# Designing a minibinder against a DUF4426 domain-containing protein

Target sequence: MVAGFLTTAARAEQMVRYGDYQIHYIAFPSTFLQPEVAKALNIRRSKGIGVINVSVRKERPDGTTEPVSALVKGTATNQVEQQRVLDFQRVEERGGAYSLAQFLFTEGDPLRMDLEVWAEPGGRPFTVTFSTSLYPE

Starting minibinder: MSEYEYQIEMMKENEVKFLVEQYKKGESIKYVFDRFEFFKDLMKLLIGVEDGTFKKRKKKLLKKLEELQ

Computed backbone of the complex, before any changes:
């Protein structure tokens, strides 16, 4: 059984490793986005809307990392098992690749995120499961 | 300081606390620094935080890690 709303002993919260891949994830209120970024991504800056970012980097032999343009799919599930599909869009800038999705949240209510991450076309996805609670203040 | 600026500073502080806790749990220095660099890049790109504001936070992180050795 996976403890879907708590950090497990088997992995670090907010980052997981699969071989040479690092999967960085973080969620924050949409009101933290720069207005021009929110507009470009068609994300409404609102207290009840959160943003989850998933970024994949691959370790090189010299210890540096490089961004990976990954496909991310997933769902957010609340405590009464209502599930919503996350619609990720990719943003690539020099030095970074980001997969962003918006989601509805209620202050303090935990959401379980169940994600699949494809770092390579046609490969098997990596699984990432975690819980997050957002506080807009 | 505005409420927004306060929340952004708390986000930075919480990231430092998170990284210190991961180090206490046995994560490598490389893990901590790779995550910090990702967090910095994300904050600059998506939230618009200026690069110079992370110098103090990185120094605080390094000090806390040194105290745990």
């Amino acid at each position: 059984m996976v403890a879907g709303f708590l950090t497990t002993a088997a992995r670090a919260e907010q980052m997981v490793r699969y071989g040479d891949y690092q999967i960085h994830y973080i969620a924050f209120p949409s009101t933290f986005l720069q207005p021009e970024v929110a507009k470009a991504l068609n994300i409404r800056r609102s207290k009840g809307i959160g943003v989850i970012n998933v970024s994949v980097r691959k370790e090189r032999p010299d210890g540096t990392t490089e961004p990976v343009s990954a496909l991310v799919k997933g769902t957010a599930t609340n405590q009464v098992e209502q599930q919503r599909v996350l619609d990720f869009q990719r943003v690539e800038e020099r030095g970074g690749a980001y997969s962003l999705a918006q989601f509805l949240f209620t202050e303090g209510d935990p959401l379980r995120m169940d994600l699949e991450v494809w770092a390579e076309p046609g490969g098997r996805p990596f699984t990432v499961t975690f819980s997050t609670s957002l506080y807009p203040e | 300081m505005s409420e927004y600026e306060y929340q952004i500073e708390m986000m930075k502080e919480n990231e430092v606390k998170f990284l210190v806790e991961q180090y206490k749990k046995g994560e490598s220095i490389k893990y901590v620094f790779d995550r910090f660099e990702f967090f910095k890049d994300l904050m600059k790109l998506l939230i618009g935080v200026e690069d110079g504001t992370f110098k103090k936070r990185k120094k605080k992180l390094l000090k806390k890690l040194e105290e745990l050795q």

Every structure here is a model, and every statement about binding is a prediction drawn from the modelled interface, not a measurement.

## The second helix on the target's strands

Relative to the starting design, Tyr4Pro, Met11Gln, Phe18Tyr and Leu45Tyr together make a far poorer predicted binder. In the binder's first helix, proline gives up Tyr4's hydrogen bond to the backbone of target Phe32, and Gln11 finds no steady partner where methionine lay against target Ile26, Phe28 and Phe32. Tyr18 keeps only target Glu13. In the second helix, Tyr45 retains leucine's contacts and adds target Val91. The pose shifts, and although the lost hydrophobic packing is a plausible cause, no single edit can be blamed.

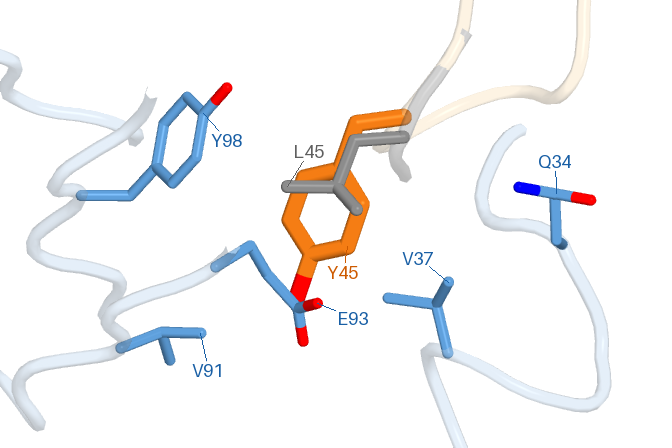
Leu45Tyr beside target Val91, Glu93 and Tyr98, with the old side chain in gray, the new one in orange and the target's residues in blue. Here and below, any dashes link polar atoms that lie close in one sampled model; the text follows the consensus of the predictions, so the two can differ.

The Phe38Ile mutant probably binds much less strongly. Binder Phe38, in the second helix, rests on the target's strands at His24, Ile26 and Ser55. Isoleucine keeps His24 and reaches Arg57 but loses the other two, and the binder moves. I infer that a branched side chain cannot cover this surface as a flat ring does.

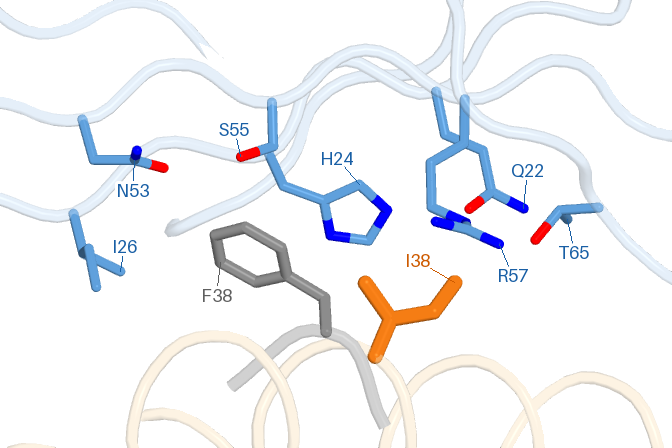
Phe38Ile among target His24, Ile26, Ser55 and Arg57.

Predicted binding after Asp34Thr is sharply reduced. One turn before Phe38, the binder's aspartate hydrogen-bonds to target Gln22, while threonine only grazes Gln22 and His24. The edit removes a like charge near target Glu59, but that relief apparently counts for less than the lost polar contact.

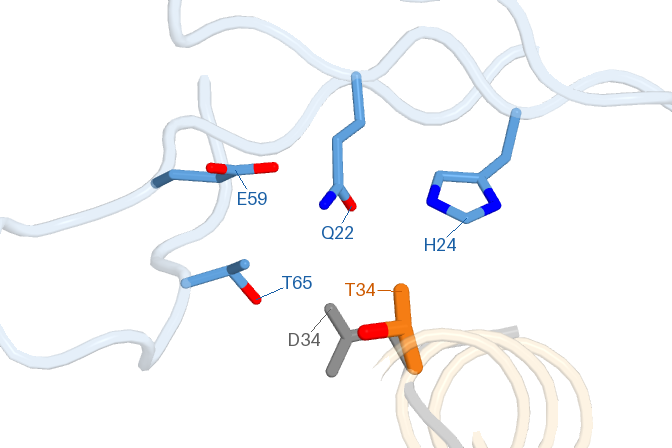
Asp34Thr near target Gln22, His24 and Glu59.

For Asp41Arg, the computed binding is about the same. Binder Asp41 hardly reaches target Tyr98. Arginine gains a hydrogen bond to the backbone of target Gly95 but brings its positive charge close to target Arg57, and the pose shifts. Gain and cost may cancel. The starting sequence remains the working design.

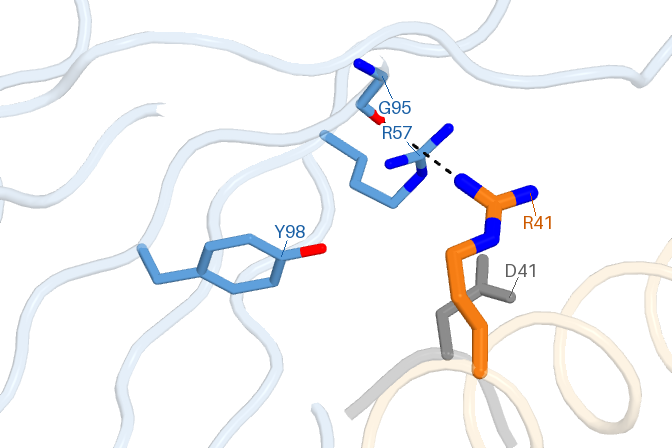
Asp41Arg with target Arg57, Gly95 and Tyr98.

## The rim and the Phe32–Gln34 segment of the target

Compared with the working design, combining Gln7Arg, Ile8Leu, Lys30Tyr and Asp41Glu gives a much poorer predicted binder. Binder Gln7 and Ile8 had both leaned on target Phe32, and Lys30, early in the second helix, had hydrogen-bonded to the backbone of target Gly63. The mutant cannot be placed reliably on the target, so there are no new contacts to tell us which edit matters.

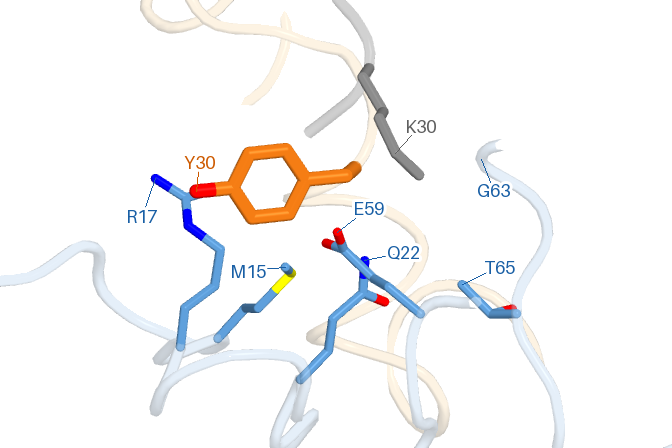
Lys30Tyr, laid onto the earlier design's pose, near target Glu59, Gly63 and Thr65.

The mutant carrying Lys44Trp, Leu45Met, Ile47Met and Gly48Leu probably binds far more weakly. These edits cluster at the end of the binder's second helix, where the backbone of Leu45 hydrogen-bonds to target Gln34 and Ile47 meets target Phe32. Again the placement is uncertain. New bulk at 44 and 48, both originally just brushing Gln34, could crowd that close approach, but this is conjecture.

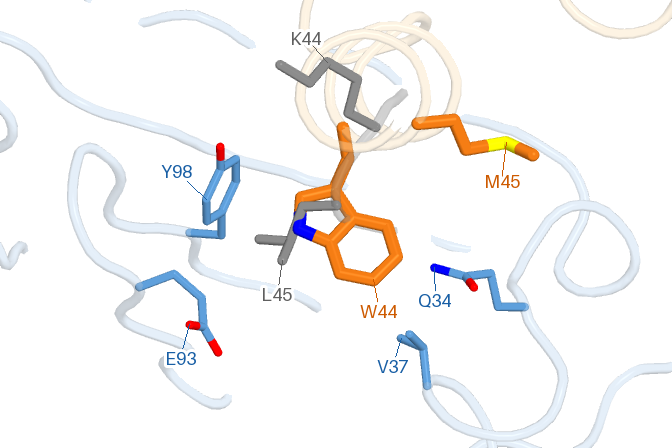
Leu45Met and Lys44Trp, laid onto the earlier design's pose, with target Gln34, Val37, Glu93 and Tyr98.

## The surface around target His24

With Tyr4Phe, Phe38Gln, Phe39Tyr and Leu42Gln, modelled binding drops steeply. Binder Gln38 hydrogen-bonds to target His24 and Ser55 but leaves Ile26, and Gln42 only skims target Asn53 and Tyr98, against which leucine sat snugly. Tyr39 keeps its contact with target Ile26, while Phe4 lacks tyrosine's hydrogen bond to target Phe32. The pose shifts. Glutamine is costly to strip of water, so the new hydrogen bonds may be poor payment for nonpolar packing, though the edits cannot be separated.

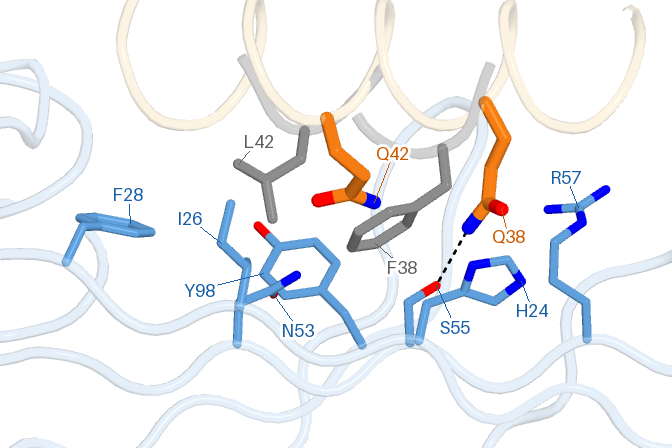
Phe38Gln and Leu42Gln facing target His24, Ile26, Asn53, Ser55 and Tyr98.

The calculation for Gln22Met, Arg35Glu, Phe38Tyr and Leu45Met gives much weaker binding, with no dependable pose. Binder Gln22 was peripheral, but Arg35 hydrogen-bonded to target Gln14 and to the backbones of Gln14 and Tyr25. Glutamate cannot donate those bonds, which makes it one suspect among several.

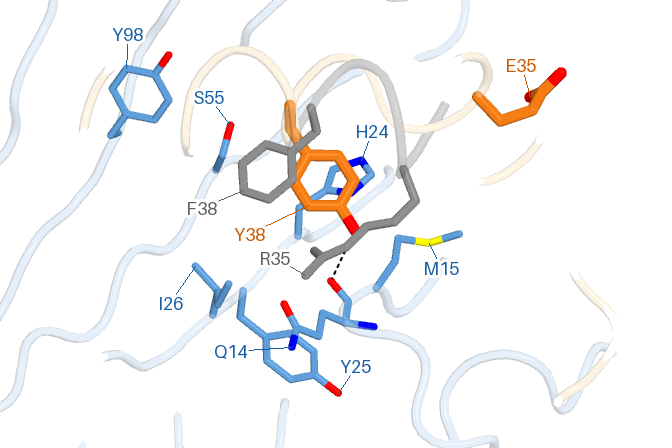
Phe38Tyr and Arg35Glu with target Gln14, His24, Tyr25 and Ile26.

Against the working design, Arg35Ala alone makes a far poorer predicted binder. Alanine loses all of arginine's hydrogen bonds and retains only a glancing contact with target His24, and the binder settles differently. This suggests that the long side chain anchors the second helix to the target's strands.

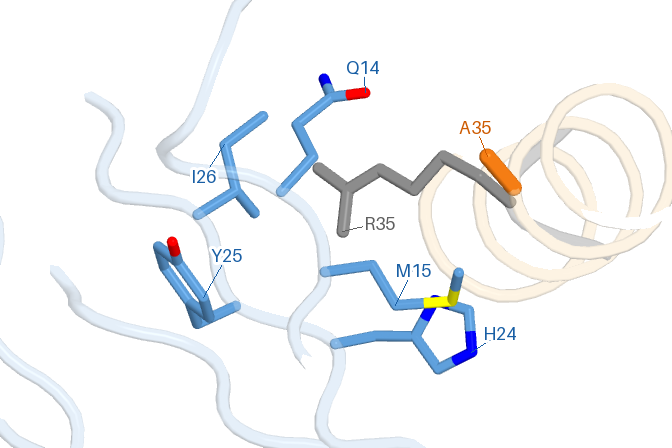
Arg35Ala beside target Gln14, His24 and Tyr25.

The Phe38Leu mutant is expected to bind much less strongly. It yields no trustworthy pose, so its contacts cannot be read. Together with isoleucine, though, it implies that hydrophobicity alone is insufficient over target His24, Ile26 and Ser55, and that the size and shape of the phenyl ring matter.

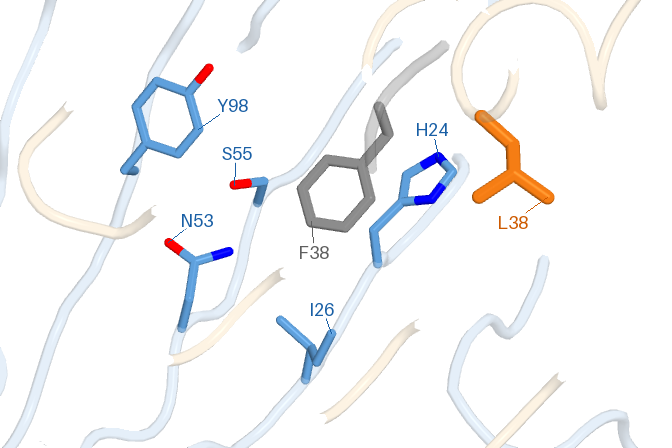
Phe38Leu, laid onto the earlier design's pose, over target His24, Ile26 and Ser55.

## The Tyr98 patch and the target's C terminus

Predicted binding after Leu45Phe is improved. Binder Phe45 preserves the backbone hydrogen bond to target Gln34 and the packing against Glu93 and Tyr98, and extends to Val91. Binder Leu42 also picks up target Ile26. The ring seems to fill this patch more fully than leucine. Tyrosine reached the same residues earlier, but its accompanying edits obscure whether it helped. Leu45Phe is carried forward into the working design.

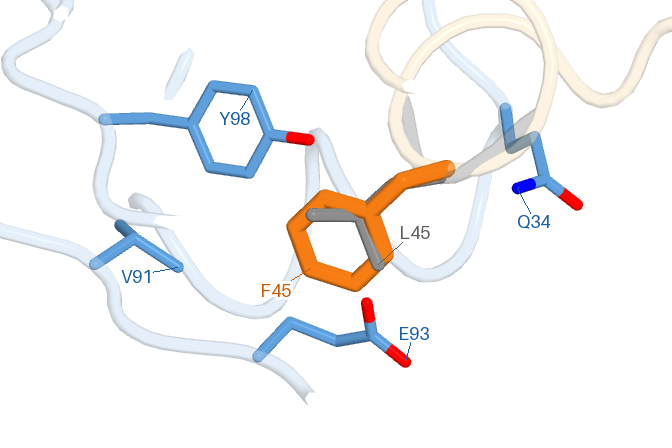
Leu45Phe against target Gln34, Val91, Glu93 and Tyr98.

For Glu3Tyr, computed binding is far weaker than that of the new working design. Near the binder's N terminus, tyrosine lies against target Glu137, which the like-charged glutamate scarcely reached. Locally that looks favorable. Elsewhere some contacts form, while binder Gln7, Met11 and Phe18 lose target Glu137, Phe28 and Glu13, respectively. The first helix may be disturbed, but the contacts do not really explain so large a drop.

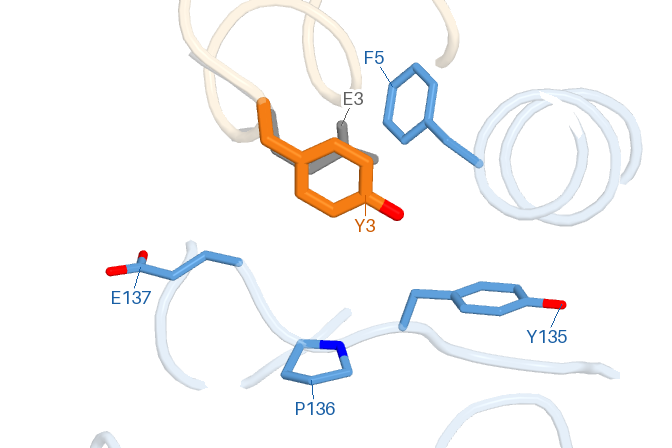
Glu3Tyr near target Tyr135, Pro136 and Glu137, with the old binder laid onto the new pose.

## Both helices across the target's face

Relative to the working design, Ile8Val, Glu15Asp, Tyr31Trp and Phe45Trp give a much poorer predicted binder. The first two shorten first-helix side chains near target Phe32 and Gln14. The others enlarge rings already in contact, binder Tyr31 with target Met15, Arg17 and Gln22, and Phe45 with the Tyr98 patch. Tryptophan may be too large at either site, but without a reliable pose that stays a guess.

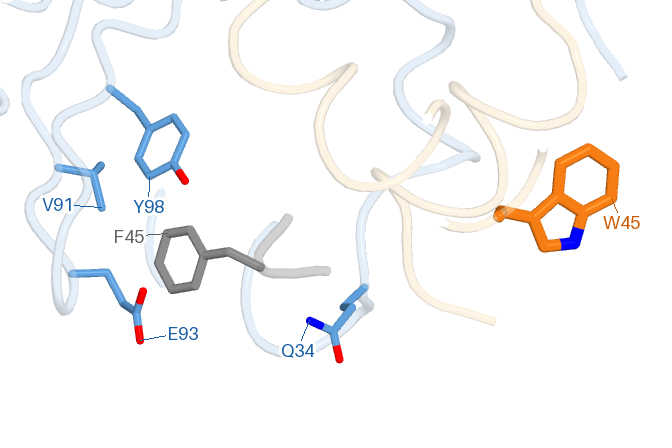
Phe45Trp, laid onto the earlier design's pose, with target Gln34, Val91, Glu93 and Tyr98.

The Arg35Lys mutant probably binds far less strongly, and it too lacks a convincing pose. Lysine preserves the charge, so charge alone does not seem to be what the binder needs here. Taken with alanine, this points to arginine's broad guanidinium group, which can donate hydrogen bonds to target Gln14 and Tyr25 at once.

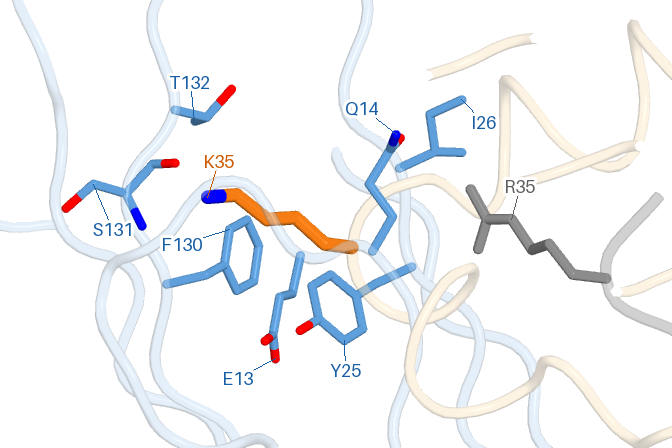
Arg35Lys, laid onto the earlier design's pose, near target Glu13, Gln14 and Tyr25.

Modelled binding after Tyr4Arg, Glu15Lys, Glu27Arg and Ile47Phe is improved. Binder Arg4 keeps the hydrogen bond to the backbone of target Phe32 and adds contact with acidic Glu137. Lys15 replaces a barely engaged glutamate, meeting target Ala12 and forming a salt bridge with Glu13. Phe47 spans target Phe28 and Phe32, where isoleucine reached only Phe32. Against these gains, Arg27 in the binder's loop trades a salt bridge with target Arg17 for a like-charge approach.

The pose shifts, bringing binder Gln7 and Met11 to target Ala10. Better charge pairing and broader aromatic packing could both contribute, but no edit is isolated. All four enter the working design.

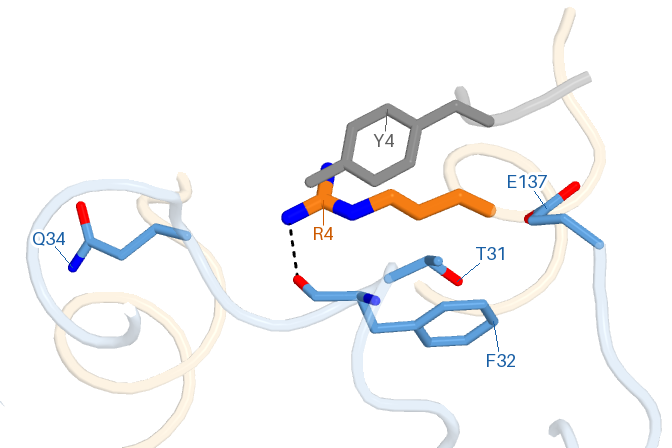
Tyr4Arg beside target Phe32, Gln34 and Glu137.

For Gln7Arg, computed binding is essentially unaltered. Binder residue 7 stays against target Phe32 and exchanges a hydrogen bond to the backbone of target Ala10 for bonds to the backbones of Tyr135 and Pro136. Binder Met11 gains target Phe32 but loses Ala12 and Ile26. It looks like an even trade, and the working design keeps glutamine.

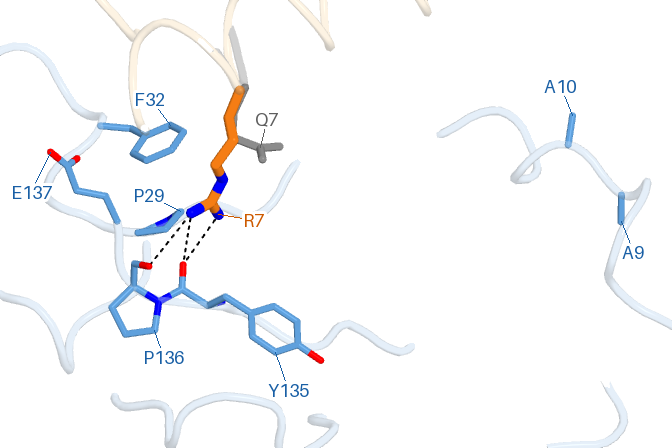
Gln7Arg among target Ala10, Phe32, Tyr135 and Pro136.

## What the target wants from a binder

The best design carries Leu45Phe along with Tyr4Arg, Glu15Lys, Glu27Arg and Ile47Phe. It has a confidently modelled interface and is predicted to bind far better than the starting design.

Its sequence is: MSEREYQIEMMKENKVKFLVEQYKKGRSIKYVFDRFEFFKDLMKFLFGVEDGTFKKRKKKLLKKLEELQ

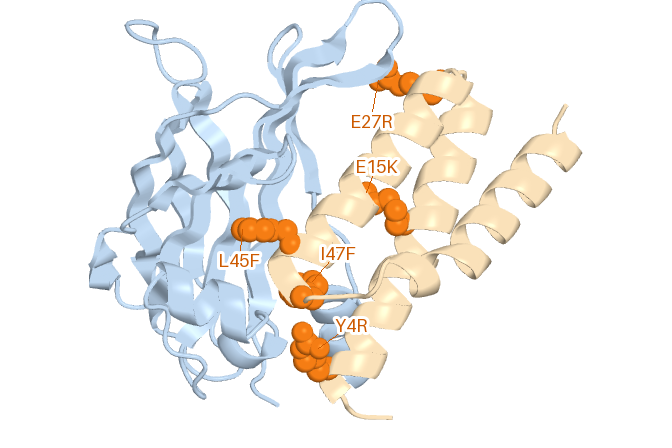
The whole final complex, with the target in pale blue, the binder in pale orange and the side chains that differ from the start as orange spheres.

The predictions favor a largely hydrophobic second helix laid across the target's strands. The clearest preferences are for phenylalanine at binder position 38, over target His24 and Ser55, and at 45, against target Val91, Glu93 and Tyr98. Binder Leu42, Leu46 and Phe47 continue that surface toward target Phe28 and Phe32, while backbone hydrogen bonds to target Gln34 hold the end of the helix.

They also favor aspartate at binder position 34 and arginine at 35, though both were tested before the pose shifted. In the final model, Asp34 hydrogen-bonds to target Thr65 instead of Gln22, and Arg35 retains only its packing against target His24. On the first helix, the best design offers a hydrogen-bond donor at 4, methionine at 11 and a positive charge at 15 facing target Glu13, although support for these comes only from grouped edits.

The models argue against aliphatic replacements at binder position 38, alanine or lysine at 35, threonine at 34 and tyrosine at 3. Arginine at 7 or 41 brings no predicted gain. A new hydrogen bond or an apparently conservative swap is therefore best judged by what happens to the rest of the interface.